User: The target is an NAD(P)H-dependent oxidoreductase from Bacillaceae.

Target sequence: MKIVGISGALSGQKTSQMVNDCLFAVKKANSDIELELIDLKDFDIEFMKGLPLSFYNDDTQAVVKKILKADCIVIGTPIYQASISGSLKNLLDLMPERAFKGKVVGYISNAGSDKHFMVAQFHLEPIIRFLGGIIPPKNIFVNFDHFDPEDNIIIDKRVKERITDFGTILVKMTEQLGSDY

Starting minibinder: VSFFTDDDYDFDDLDDPDRRAMRRFVKFSAPTALAEAREDHGDNPTREQVAEIMDIFLGPKYEGYRKVNR

In silico complex, binder last:
Amino acid sequence: MKIVGISGALSGQKTSQMVNDCLFAVKKANSDIELELIDLKDFDIEFMKGLPLSFYNDDTQAVVKKILKADCIVIGTPIYQASISGSLKNLLDLMPERAFKGKVVGYISNAGSDKHFMVAQFHLEPIIRFLGGIIPPKNIFVNFDHFDPEDNIIIDKRVKERITDFGTILVKMTEQLGSDY
Amino acid sequence: VSFFTDDDYDFDDLDDPDRRAMRRFVKFSAPTALAEAREDHGDNPTREQVAEIMDIFLGPKYEGYRKVNR
């Protein structure tokens, strides 16, 4: 079983840290799981041009291939301009048809105001469903106030508890999908 | 021990996408592993105690990249 975290921010550390915290919760729920963190800051992802994947650079192809091999995906994104990040949207544009078929796909988002708590539900969930992903019943929103301002570690106890529960549900759902085969 | 960072691991060939992903994963895992080691071993865990938790969390493919203590 392989679970891939995607950090959809090209700056800052909050998005990557909160995705990694979800991966830690997954590993605590089942220690046999292989984990990978894909931070978009580390890759030269080309802008989608309407071409087949083989026409893009090595980094673009490598990142898409890593995502396709996952059994479960955790997508992290900041909220920019009332939506998911442009870099994440571009990565999703590069996915082949039904790239998430047979996968559990959960998400975690962050913003500076609680008023954005539903943005990912309306802007990311339709994309996940279109690509064939199975979405867990609860996904996570994290306010900037719940991070330590110096090291970006999540410090809010309630948010930590939600991440623990999220990791447990992701593992359970992913195991159930594997057992149907 | 203070903490693990990518400086505690020697990742060569950073043109390789796999190595860049591995290095980044180490960076974000080290604070969590240190906190876990403190719960298990007290406020001043050894580097070996933190490294054990890192090895469990990251998996065996990362052990070959950890720096030898100098």

All structures and outcomes here are computed predictions, not measurements.

In the starting design, binder R24 on helix 1 forms salt bridges with target D39 and D42. Is predicted binding increased, decreased or unchanged by R24->H?

Expert: Decreased. H24 hydrogen-bonds to target D42, but both salt bridges are gone. The shorter, mostly uncharged histidine probably suits this acidic patch less well. The starting design remains the incumbent, the best so far.

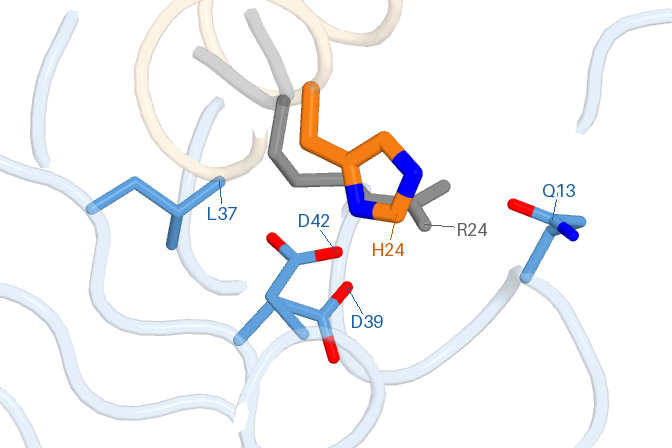
R24->H beside target D39 and D42, with the old side chain gray, the new one orange and target residues blue. Throughout, dashed lines are the polar contacts of just the one model drawn; the text counts only contacts that most of the models share.

User: Binder K61, in a loop, pairs with target E34. Is K61->Y neutral for predicted binding?

Expert: No, it's detrimental. Y61 finds no stable contact with the target, so the likely cost is the lost salt bridge.

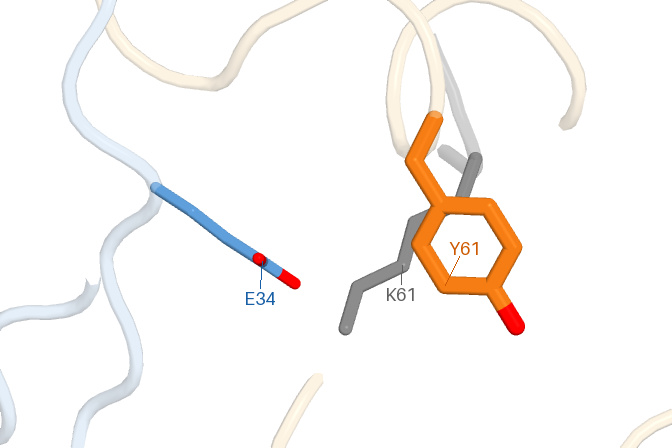
K61->Y near target E34.

User: Binder P17 touches target F43 and A62; binder F28 lies against target Q13, S16, Q17, N20 and L37; binder E36 meets target F24 and K28; and binder F57 covers target L23, F24, K27 and L35. Is P17->D + F28->Y + E36->Q + F57->L predicted to out-bind the incumbent?

Expert: No, it falls short. D17 sits near the like charge of target D59, Y28 loses target L37, Q36 gives up the salt bridge to target K28, and L57 touches only target F24. Repulsion may contribute, but no replacement can be blamed alone.

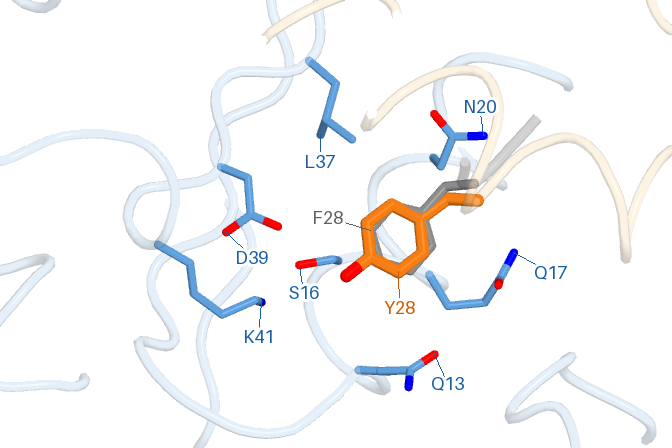
F28->Y among target Q13, S16, Q17, N20 and L37.

User: Binder R20 pairs with target D59, rests on F43 and hydrogen-bonds to the backbone of D42. How would you classify the predicted effect of R20->M on binding?

Expert: Decreased. M20 merely rests against target D42. Methionine is long but has neither a charge nor a side-chain hydrogen-bond donor, which this site appears to reward.

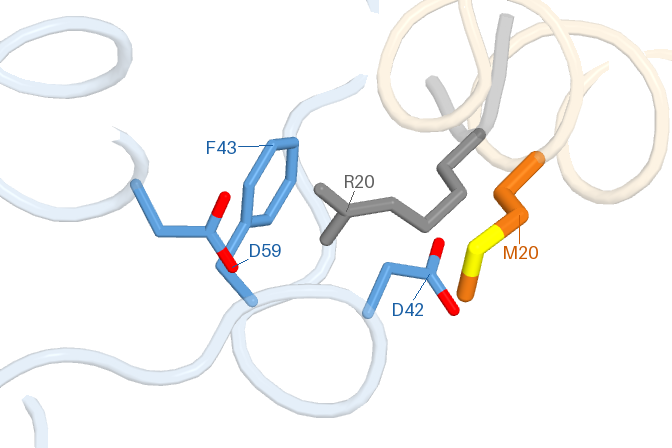
R20->M beside target D42, F43 and D59.

User: Binder I56 grazes target K27, while binder R20, E36 and F57 have the contacts already described. Is R20->E + E36->Y + I56->Y + F57->W predicted to be neutral?

Expert: No, it's strongly detrimental. The variant cannot be placed reliably on the target, so its contacts are unknown. Glutamate facing acidic residues and crowding by large rings are both plausible causes.

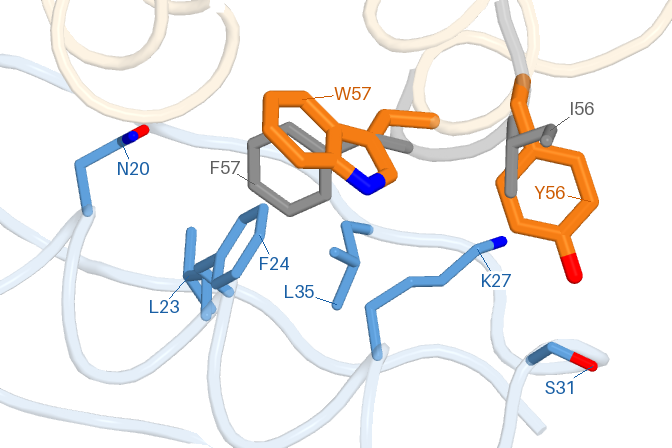
F57->W and I56->Y near target L23, F24 and K27, with the variant laid onto the earlier design's pose.

User: Binder F57, on helix 2, spans target L23, F24, K27 and L35. Can F57->I alone out-bind the incumbent in the predictions?

Expert: Yes, it can, and it becomes the incumbent. I57 touches only target F24, and binder E36 loses its salt bridge to target K28. The contacts don't explain the gain, though a smaller hydrophobic side chain may settle more easily here.

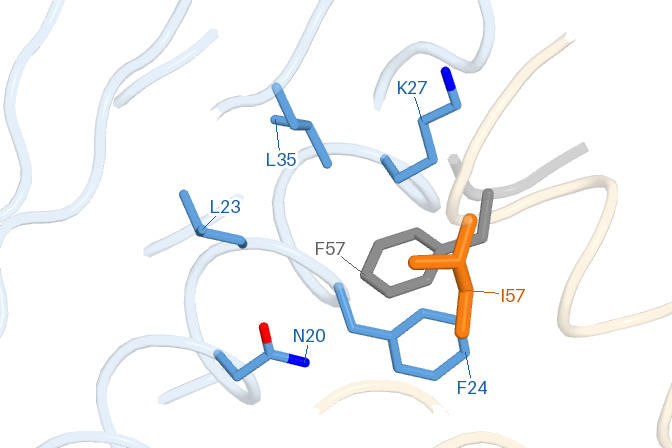
F57->I near target L23, F24, K27 and L35.

User: Next door, binder I56 only brushes target K27. Does I56->F increase predicted binding, decrease it or leave it unchanged?

Expert: It increases it, and is carried forward with I57. F56 lies against target F24, K27, K28 and S31. The ring probably covers helix surface that isoleucine cannot reach, outweighing the loss of binder R24's salt bridge to target D39.

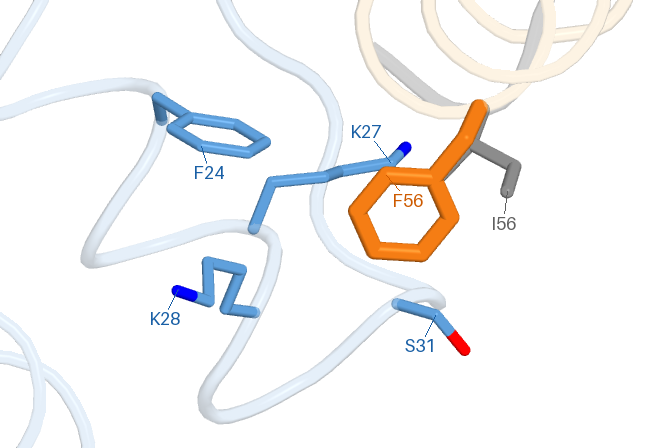
I56->F beside target F24, K27, K28 and S31.

User: Binder I57 rests on target F24. Is I57->R a neutral change as far as predicted binding goes?

Expert: No, it's highly detrimental, and no dependable bound arrangement emerges. A likely reason is that arginine brings a charge into a hydrophobic contact, close to positive target K27.

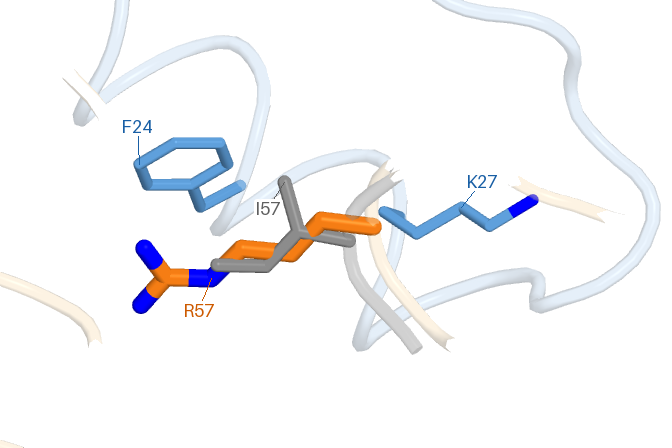
I57->R near target F24 and K27.

User: Binder F28 nestles among target Q13, S16, Q17, N20 and L37. Is F28->Y on its own expected to out-bind the incumbent?

Expert: No, it roughly ties, so F28 stays. Y28 keeps the same packing and the same backbone hydrogen bonds with target Q17 and N20. The ring seems to do the work, with the hydroxyl simply tolerated.

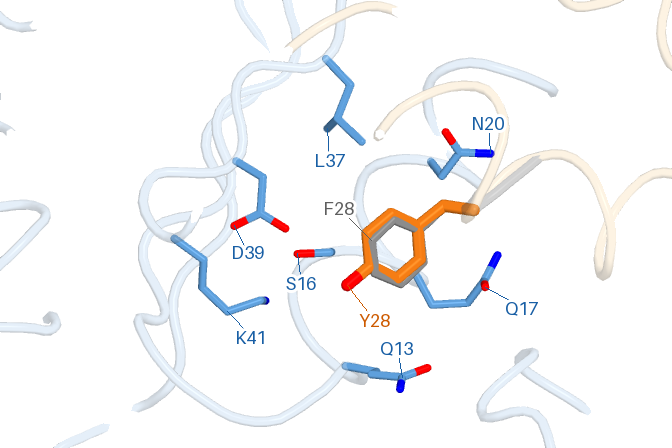
F28->Y with target Q13, S16, Q17, N20 and L37.

User: Binder P31 leans on target I153. Classify the effect of P31->K on modelled binding.

Expert: Decreased. K31 leaves I153 to touch target Q17 and hydrogen-bond to the backbone of target D151, while binder F28 loses its backbone hydrogen bonds to the target. Those losses may outweigh the polar contacts gained here and elsewhere.

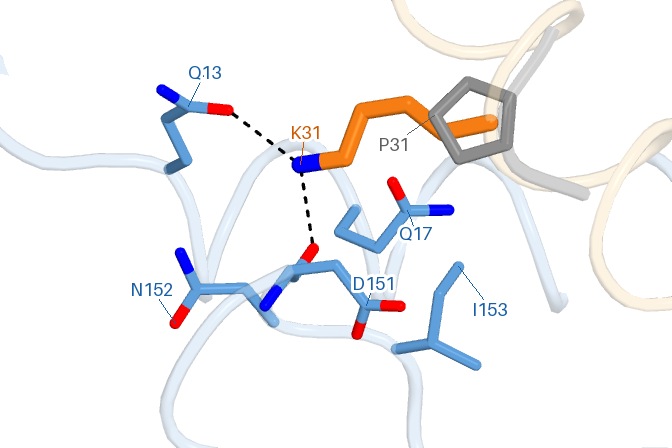
P31->K near target Q17, D151 and I153.

User: Binder A21 touches target E36, binder R24 pairs with target D42, and binder R20 and F28 sit as before. Is R20->K + A21->S + R24->D + F28->Y neutral in the predictions?

Expert: Yes, about neutral, and the incumbent stays. K20 keeps arginine's contacts. S21 hydrogen-bonds to target E36 and the L37 backbone, and Y28 to target D39 and K41. D24 faces the like charges of target D39 and D42. The added bonds may offset that repulsion, but the effects can't be separated.

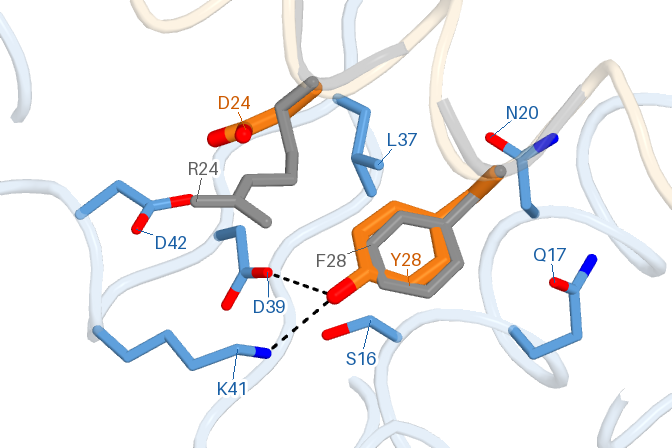
F28->Y and R24->D near target N20, D39, K41 and D42.

User: Binder S29 hydrogen-bonds to target N20, and binder R20, F28 and I57 engage the target around D59, Q17 and F24 respectively. Can R20->I + F28->A + S29->F + I57->V beat the incumbent's predicted binding?

Expert: No, it falls far short. I20 has no lasting contact, and A28 keeps only a backbone hydrogen bond with target N20. F29 touches target N20 and F24, and V57 stays on F24. Losing both the charged anchor at 20 and the ring at 28 could explain it, though neither is isolated here.

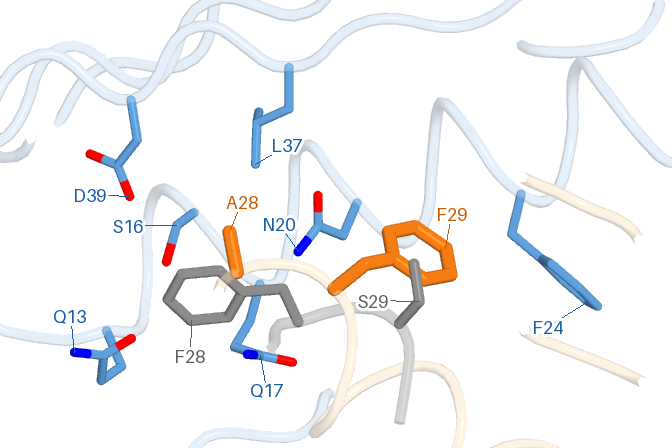
F28->A and S29->F near target Q17, N20 and F24.

User: Binder D18 forms a salt bridge with target K66 but lies near acidic target E36. Is predicted binding higher, lower or unchanged with D18->Q?

Expert: Lower. Q18 makes only a hydrogen bond to K66, and binder P17 loses target F43. The salt bridge is apparently worth more than relief from the nearby like charge.

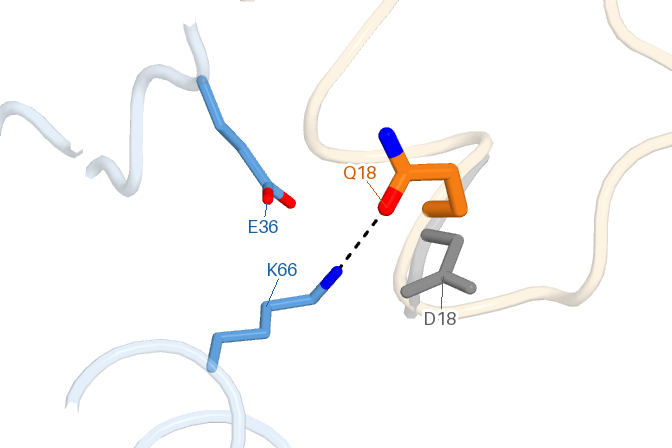
D18->Q beside target E36 and K66.

User: Binder A35 sits against target I153. Is A35->T predicted to be neutral?

Expert: No, it's detrimental. T35 holds no steady contact, and binder E39 loses its salt bridge to target K160. Branched, polar threonine may fit poorly where alanine lets the helix approach closely.

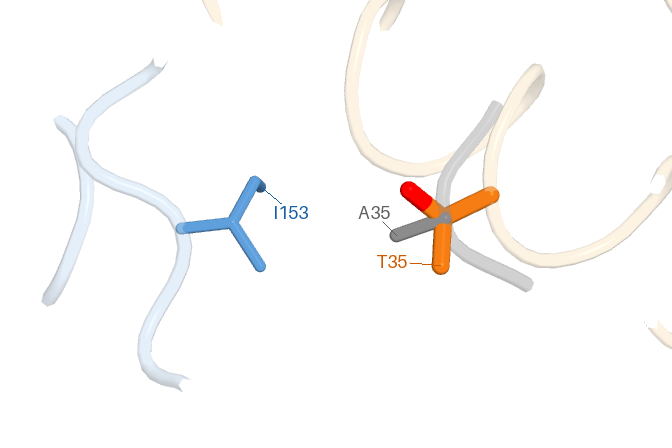
A35->T near target I153.

User: Binder E39 pairs with target K160. Can the E39->R variant out-bind the incumbent, as modelled?

Expert: No, it falls short. The pairing disappears, and R39 lies near positive target K28. Reversing the charge probably trades attraction for repulsion.

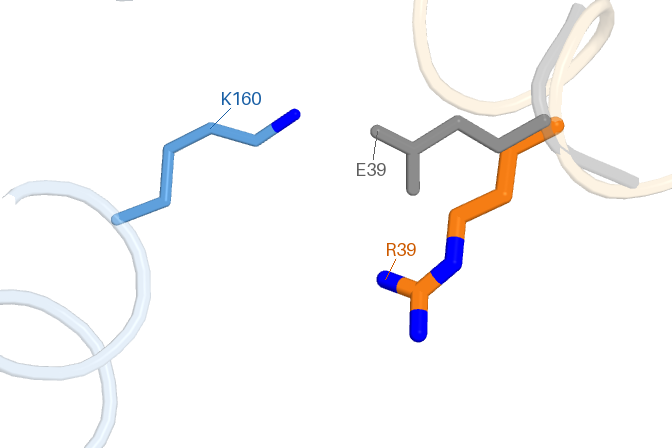
E39->R near target K160.

User: Binder V1 and E63, both in loops, have no stable target contacts, while binder A21 touches target E36 and binder P31 touches target I153. How does V1->M + A21->S + P31->K + E63->A change predicted binding?

Expert: It increases it, and all four replacements are kept. S21 adds a hydrogen bond to the backbone of target L37. K31 touches target Q17 and this time retains I153, while M1 and A63 make no steady contact. Since P31->K alone does worse, the gain presumably depends on its companions. The serine's bond is a candidate, but no variant isolates it.

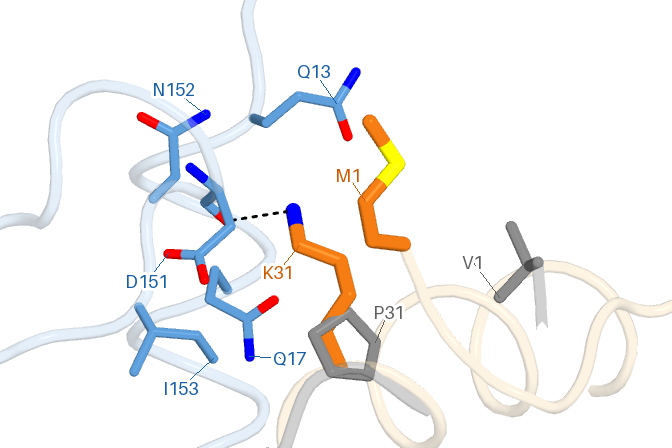
P31->K and V1->M, with target Q17, D151 and I153.

User: Which design is best overall?

Expert: That variant, which is predicted to bind far better than the start. It carries V1->M + A21->S + P31->K + I56->F + F57->I + E63->A.

Final sequence: MSFFTDDDYDFDDLDDPDRRSMRRFVKFSAKTALAEAREDHGDNPTREQVAEIMDFILGPKYAGYRKVNR

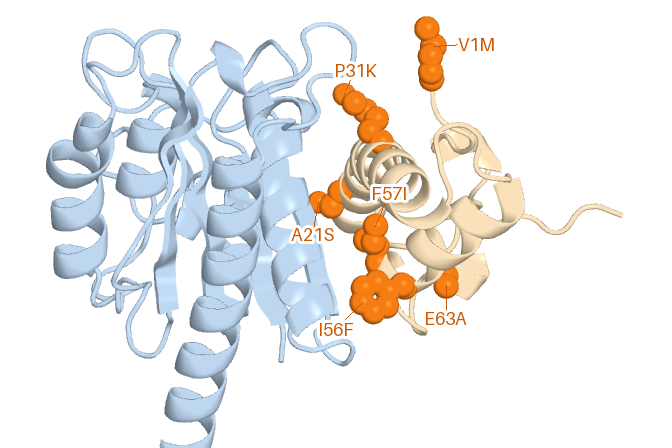
The final complex, with the target pale blue, the binder pale orange and side chains that differ from the start as orange spheres.

User: What does this target want from a binder?

Expert: The predictions favor hydrophobic packing along the target helix that carries N20 and F24. On the binder, that means phenylalanine at 56 and isoleucine at 57 against target F24, and phenylalanine or tyrosine at 28 beside target Q17 and N20. Binder F25, never varied, extends the packing to target L35 and L37, and a small alanine at binder 35 suits target I153.

Around that core, they favor complementary charges: binder R20 or possibly lysine for target D59, binder R24 for target D39 and D42, binder K61 for target E34, binder D18 for target K66, and binder E39 for target K160. Binder S21 and K31 are supported only in combination.

They disfavor removing or reversing those charges, although aspartate at binder 24 is tolerated alongside other replacements. They also argue against arginine at 57, threonine at 35, lysine at 31 on its own and, less certainly, stripping the ring from 28.